# Reshaping a minibinder for a DUF4124 protein

The target is the DUF4124 domain-containing protein from Parvibium lacunae.

Target sequence: MVRRSVVRNAVVVRSLMLRGMLCLSIASQMPIAHAQRIYQCKDTTGRLITSDRPIPECEKAPVRELGRDGLYRRDIPAPLTAEQIRQREIQEEQRKQQEVAKKEQERRDAALLNVYRTEADLEAARQRALKQLDADLVLSRTRSSNTLAQLAQLQKQLGSLGKAPPPADLARKKADLDAAYKAEVILQEDILGHITKTNHKYDHDILRFRELTQRDKH

Starting minibinder: KRLLKVIVEAASAAASAVRRASSSSSKSSSSDRRTRRTAVKIASRLISVVRQLLRRYRRRRRW

The predicted pose of the binder on its target:
Amino acid sequence: MVRRSVVRNAVVVRSLMLRGMLCLSIASQMPIAHAQRIYQCKDTTGRLITSDRPIPECEKAPVRELGRDGLYRRDIPAPLTAEQIRQREIQEEQRKQQEVAKKEQERRDAALLNVYRTEADLEAARQRALKQLDADLVLSRTRSSNTLAQLAQLQKQLGSLGKAPPPADLARKKADLDAAYKAEVILQEDILGHITKTNHKYDHDILRFRELTQRDKH
Amino acid sequence: KRLLKVIVEAASAAASAVRRASSSSSKSSSSDRRTRRTAVKIASRLISVVRQLLRRYRRRRRW
Repeated sequence: MVRRSVVRNAVVVRSLMLRGMLCLSIASQMPIAHAQRIYQCKDTTGRLITSDRPIPECEKAPVRELGRDGLYRRDIPAPLTAEQIRQREIQEEQRKQQEVAKKEQERRDAALLNVYRTEADLEAARQRALKQLDADLVLSRTRSSNTLAQLAQLQKQLGSLGKAPPPADLARKKADLDAAYKAEVILQEDILGHITKTNHKYDHDILRFRELTQRDKH
Repeated sequence: KRLLKVIVEAASAAASAVRRASSSSSKSSSSDRRTRRTAVKIASRLISVVRQLLRRYRRRRRW
């Protein structure tokens, strides 16, 4: 009973595949009743070649297509060269990049107008951002001053030892203080860089906000 | 990146300073109490700088 079911399914699958192939064959042979075509092109000497079949001599040249009645139907342009395709791809990539940049600028402009009502609001935001940076800078400078004072005191202790090797405790203390000072210098450089970037950002945003609010006048 | 290198170096120094401060606090002599207070102050200073450096690093990813 099971074996006959398997055989029947195999026959049905064969018949369905055969039917599918036949339909594809019929579809590829249909609808050319309107498709008799005449092709014209010029050879390298300027002579006109006419054929009812694609013209091998004009494979890379523009070709004119005529209908059965001899009337003009369309021009088939020459295929793009490899160089023309590469140039077209470069131009399309540049256009897409410009479109992305434009959309990003529009989004930034909308954010400026949505967050800030006036130029004074932008200036207040700058001062809030700088306030935290200034506080961090003061804290770092205070620690640096204290660290340098301790290093100066430690240098007096080390100087009083003459040529003797420094005690391990003093050497470790100096290494820790030197590390702290090095870290403070780098931290101060980073904070000062951020202050500069913050001022550049708000200078730019204030100028852009002025442009946008003048543009919206009628 | 320069900031990350400095953070790693400062964090290593802070860890060493914390270990030294912990070792000093296990001693009970009177001269060790002064050394322990100094070691704790130095460790605290290093930790404070490392915290600021880490906060700066996190903020850079927002910029």

However plausible they look, the structures and binding effects described here are all computed, not measured.

## Helix 1 beside the target's Ile186

The first trial makes two mutations in the binder, V6F and R60H. Val6, on helix 1, rests against the target's Ile186, while Arg60, on helix 2, forms a salt bridge with the target's Asp190. With both introduced, the predicted verdict is impaired binding, and the starting design remains the current lead. No reliable bound structure emerges. Phenylalanine may be too bulky here, but either mutation could be responsible.

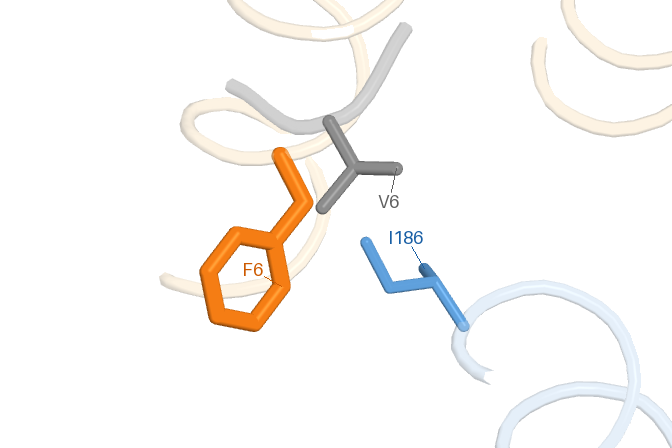
V6F beside the target's Ile186, with the old side chain in gray, the new one in orange and the target's residues in blue. These views use one predicted model apiece and draw its polar contacts as dashes; some don't hold up in repeat predictions, and the text doesn't count them.

Next, V6A alone shortens the valine that touches the target's Ile186. Predicted affinity is greatly improved, and this becomes the current lead. The binder's Ala6 still touches the same isoleucine, so the contacts do not explain the gain. Alanine favors helices more than valine does, and its small size may let the binder settle more comfortably.

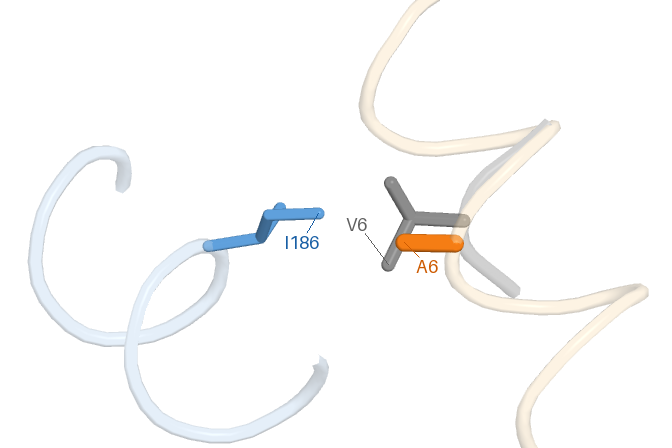
V6A beside the target's Ile186.

## The middle of helix 2 and the binder's ends

L46E and W63E come together. The binder's Leu46 lies against the target's Ala179 and Ala180. Its terminal Trp63 leans on the target's His194 and Lys197, with a backbone hydrogen bond to the lysine. Applied to the current lead, the pair is predicted to strongly disfavor binding and is dropped. The binder's placement becomes uncertain. Burying a charge against alanines is probably costly, though losing the tryptophan may also matter.

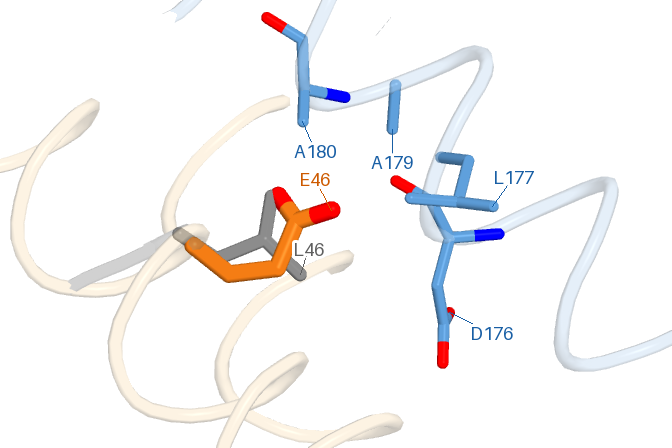
L46E laid onto the earlier design's pose, near the target's Asp176, Leu177, Ala179 and Ala180.

Another trial combines L46I with R60E, changing the leucine on those target alanines and the arginine paired with the target's Asp190. The prediction flags affinity as sharply down, so neither is kept. There is no dependable structure to inspect. Glutamate could repel the aspartate, and isoleucine, which branches close to the backbone, may fit differently from leucine.

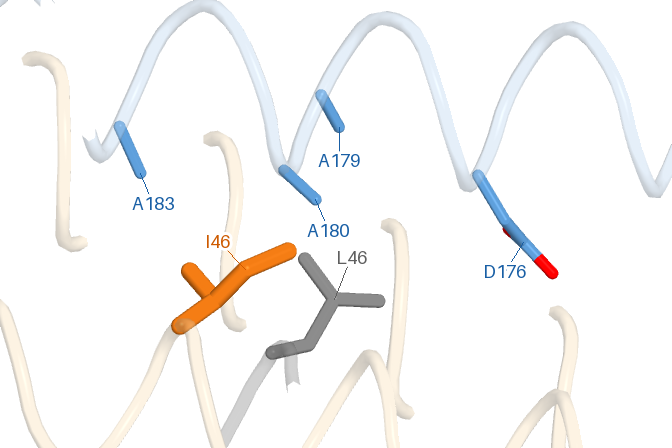
L46I with the target's Asp176, Ala179, Ala180 and Ala183.

L3N replaces a leucine near the start of helix 1 that, in the current lead, touches the target's Asp190. The variant loses much of its predicted affinity and is set aside. Its binding position is unresolved. Asparagine is more polar and a poorer helix former, so it may weaken either local packing or the helix itself.

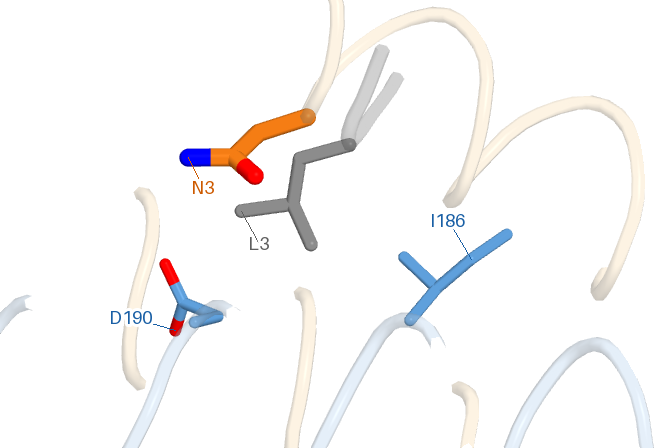
L3N near the target's Ile186 and Asp190.

## Around the target's Arg143 and Gln150

R45S is paired with W63L. The binder's Arg45 hydrogen-bonds to the target's Thr147 and Gln150, and its Trp63 sits against the target's His194 and Lys197. When both go in, the computed verdict is an improvement, making this the current lead.

The binder's Ser45 only grazes the target's Arg143 and Thr147, and its Leu63 finds no lasting partner. Elsewhere, the binder's Ser48 gains packing against the target's Arg143, while its Thr38 leaves the target's Lys173. These changes do not readily explain the gain. Removing a long, positive side chain near the target's Arg143 might help, but neither mutation can be credited alone.

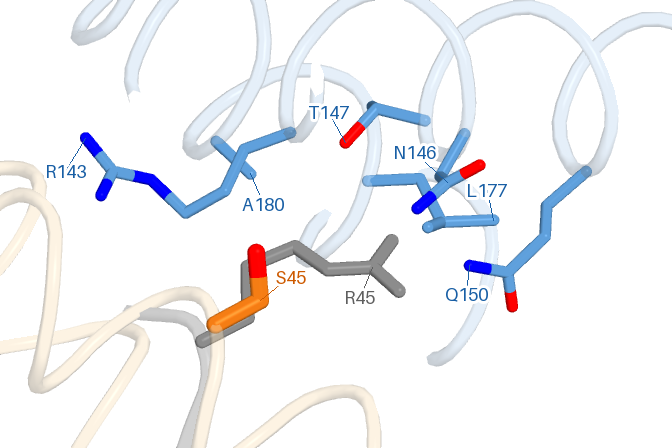
R45S among target residues including Arg143, Asn146, Thr147 and Gln150.

R20K and Q52F alter both helices. The binder's Arg20 forms a salt bridge with the target's Asp176 while lying against the target's similarly charged Arg172. The binder's Gln52 hydrogen-bonds to Arg143 and touches Leu187 on the target. Predicted affinity is severely compromised, and the current lead stands. No convincing complex is found. The aromatic ring may suit this partly polar site poorly, or lysine may not reproduce arginine's reach.

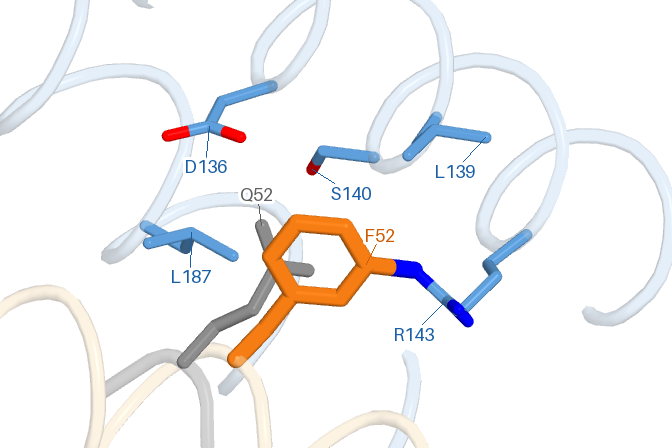
Q52F with the target's Asp136, Leu139, Ser140, Arg143 and Leu187.

Q52L changes only that glutamine between the target's Arg143 and Leu187. In the current lead, it is expected to disfavor binding heavily, and it is not carried forward. Leucine keeps the contact with the target's Leu187 but cannot hydrogen-bond to its Arg143, and the binder's Ser48 loses hold of that arginine too. Position 52 seems to prefer a polar side chain, which would suit its neighbors Asp136 and Ser140 on the target.

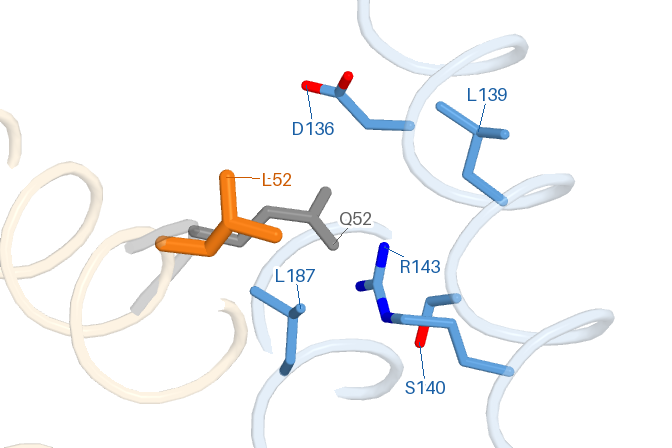
Q52L with the target's Asp136, Leu139, Ser140, Arg143 and Leu187.

## Along the target helix from Asp176 to Asp190

A17K and L46Y enlarge two binder residues: Ala17, which just brushes the target's Asp176, and Leu46, which covers the target's Ala179 and Ala180. Computed affinity comes back far lower, and both are discarded. The binder cannot be placed with confidence. Tyrosine may overfill the leucine's space, though lysine could also crowd the interface. Each of these Leu46 replacements has come with a second mutation, so the case for leucine is only suggestive.

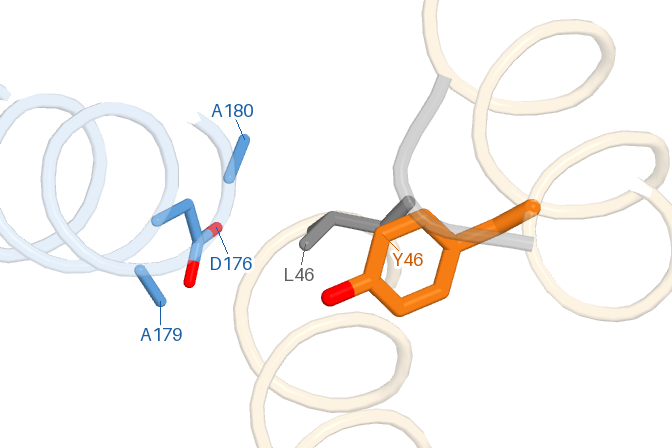
L46Y laid onto the earlier design's pose, near the target's Asp176, Ala179 and Ala180.

S45E and R60H change the serine that skims the target's Arg143 and Thr147 and the arginine paired with the target's Asp190. This variant roughly keeps its predicted affinity, leaving the current lead in place.

The binder's Glu45 hydrogen-bonds to the target's Gln150, its His60 touches and hydrogen-bonds to the target's Asp190, and its Thr38 returns to the target's Lys173. These contacts may offset the lost salt bridge. Histidine's acceptability here hints that V6F was the larger problem in the first trial, although the surrounding sequence differs.

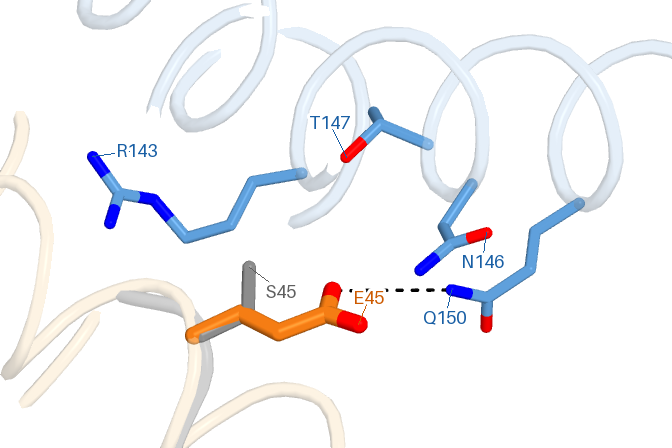
S45E with the target's Arg143, Asn146, Thr147 and Gln150.

L3N now appears with L53V. In the current lead, the binder's Leu3 makes only glancing contact with the target's Ile186, while its Leu53 rests on the target's Leu187. Introducing both brings a predicted verdict of severe impairment, and neither is retained. The bound arrangement is unclear. L3N had a similar effect alone and may be sufficient, so this trial says little about valine at position 53.

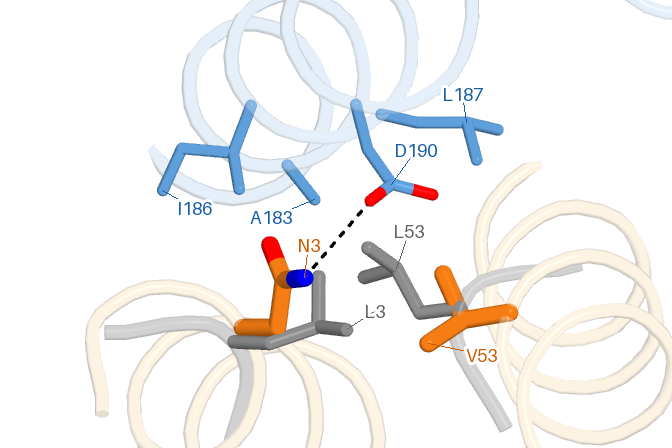
L53V and L3N with the target's Ala183, Ile186, Leu187 and Asp190.

## The site beside the target's Ala183 and Glu184

V49I adds a carbon to the binder's Val49, which sits against the target's Ala183 and Glu184. Modelled affinity is essentially unaltered, so valine stays. Isoleucine keeps those contacts and also reaches the target's Arg143 and Ala180, while the binder's Thr38 touches the target's Lys173 again. There appears to be room for a larger hydrophobic side chain, but extra contact does not guarantee a predicted gain.

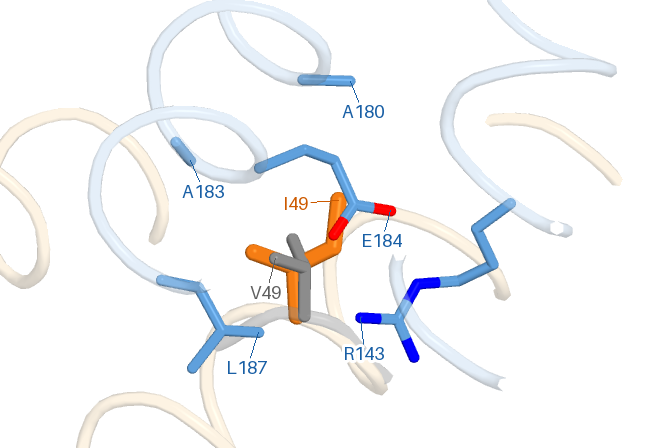
V49I with the target's Arg143, Ala180, Ala183, Glu184 and Leu187.

S48Y and V49D change neighboring binder residues. Ser48 touches and hydrogen-bonds to the target's Arg143, and Val49 meets the target's Ala183 and Glu184. Applied to the current lead, they are predicted to strongly disfavor binding and are left behind. No trustworthy pose results. Aspartate would bring a negative charge close to the target's Glu184, and tyrosine could disrupt the serine's hydrogen bond, but the effects cannot be separated.

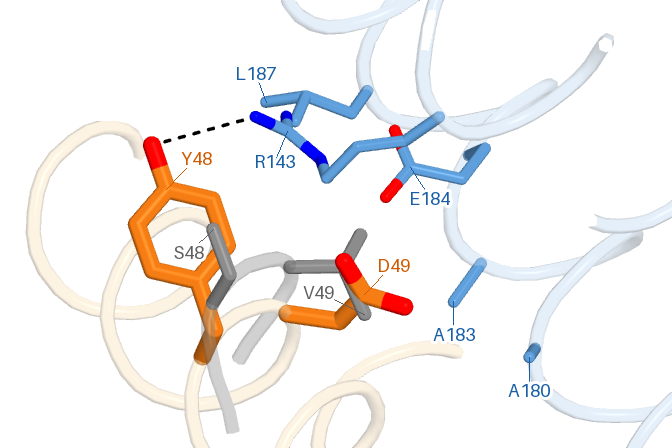
V49D and S48Y with the target's Arg143, Ala180, Ala183, Glu184 and Leu187.

V49N puts a neutral amide in place of the same valine on the target's Ala183 and Glu184. The prediction marks affinity as steeply down, and the current lead is unchanged. Without a well-defined complex, the reason is an inference: this position probably needs a nonpolar side chain, since even an uncharged polar one fares poorly.

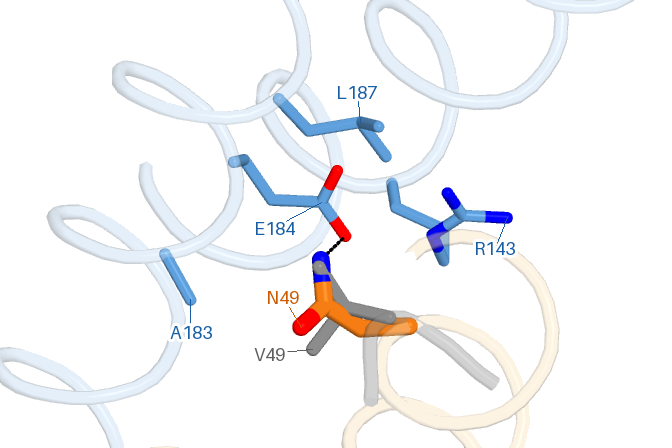
V49N with the target's Arg143, Ala183, Glu184 and Leu187.

## The charged patch facing helix 1, and the face of helix 2

R20D and Q52E introduce two acidic residues. The binder's Arg20 lies against Arg172 and pairs with Asp176 on the target, while its Gln52 engages the target's Arg143 and Leu187. The variant keeps about the same predicted affinity and is not adopted.

The binder's Asp20 now forms a salt bridge with the target's Arg172 but sits near the target's Asp176, so attraction and repulsion trade places. The binder's Glu52 still touches Leu187 on the target, approaches the similarly charged Asp136 and lacks the hydrogen bond to Arg143. The binder's Ser48 also loses that arginine, while its Thr38 regains the target's Lys173.

Q52L gives up the same contacts with the target's Arg143 and fares far worse, so their loss is probably not the whole explanation. Staying polar at position 52 may matter, or R20D may compensate.

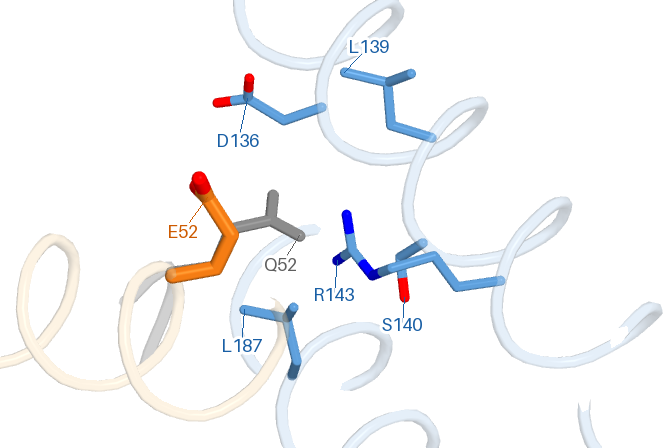
Q52E with the target's Asp136, Leu139, Ser140, Arg143 and Leu187.

S23R comes with V49L. The binder's Ser23 has no consistent target contact, and its Val49 rests on the target's Ala183 and Glu184. With both introduced, the predicted verdict is improved binding, and the variant becomes the current lead.

The new Arg23 forms a salt bridge with the target's Asp169, and the new Leu49 meets the target's Arg143, Ala180, Ala183 and Glu184. Along helix 1, the binder's Ala6 gains the target's Ala183, while its Ala13 touches the target's Asp176 and its Ser16 hydrogen-bonds to that aspartate. The binder's Glu9 loses a salt bridge with the target's Lys182, and its Arg20 no longer lies against the target's Arg172.

Better charge pairing along helix 1 may explain the gain, since isoleucine at position 49 reaches the same target residues without a predicted benefit. Leucine's shape could also help, and this trial isolates neither mutation.

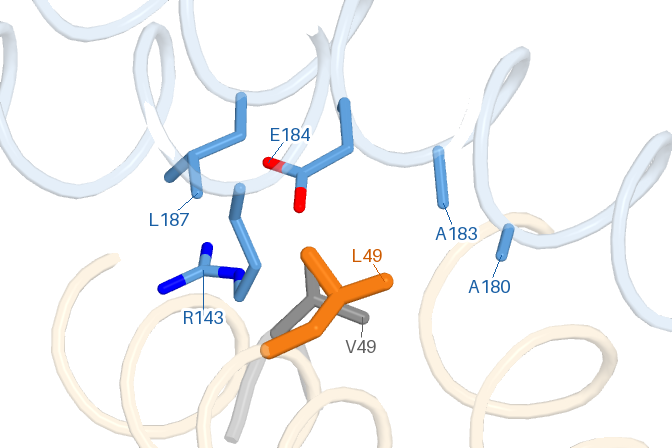
V49L with the target's Arg143, Ala180, Ala183, Glu184 and Leu187.

## The whole interface

The best design overall carries V6A, S23R, R45S, V49L and W63L, and is predicted to bind far better than the starting minibinder.

Final sequence: KRLLKAIVEAASAAASAVRRASRSSSKSSSSDRRTRRTAVKIASSLISLVRQLLRRYRRRRRL

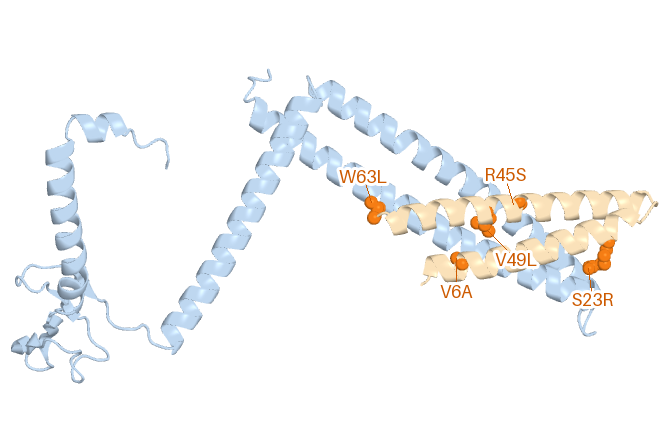
The final complex, with the target in pale blue, the binder in pale orange and side chains that differ from the start as orange spheres.

The predictions favor a hydrophobic stripe on binder helix 2, where Leu46, Leu49 and Leu53 cover the target's Ala180, Ala183 and Leu187. Position 49 accepts valine, isoleucine or leucine. Polar residues border the stripe: the binder's Ser48 and Gln52 hydrogen-bond to the target's Arg143, its Arg56 and Arg60 pair with the target's Asp190, and its Arg56 and Arg59 hydrogen-bond to the target's His194. Serine at binder position 45 and leucine at 63 are supported only as a pair.

On binder helix 1, the clearest predicted preference is for a small side chain, alanine, at position 6 against the target's Ile186. The favored design also has arginines at positions 2, 20 and 23, paired with the target's Glu189, Asp176 and Asp169 respectively.

The predictions argue against asparagine at binder positions 3 and 49 and leucine at 52. With less certainty, because the mutations come in pairs, they also discourage replacing the binder's Leu46, placing aromatic rings at 6, 48 or 52, and adding negative charge at 49 or 60.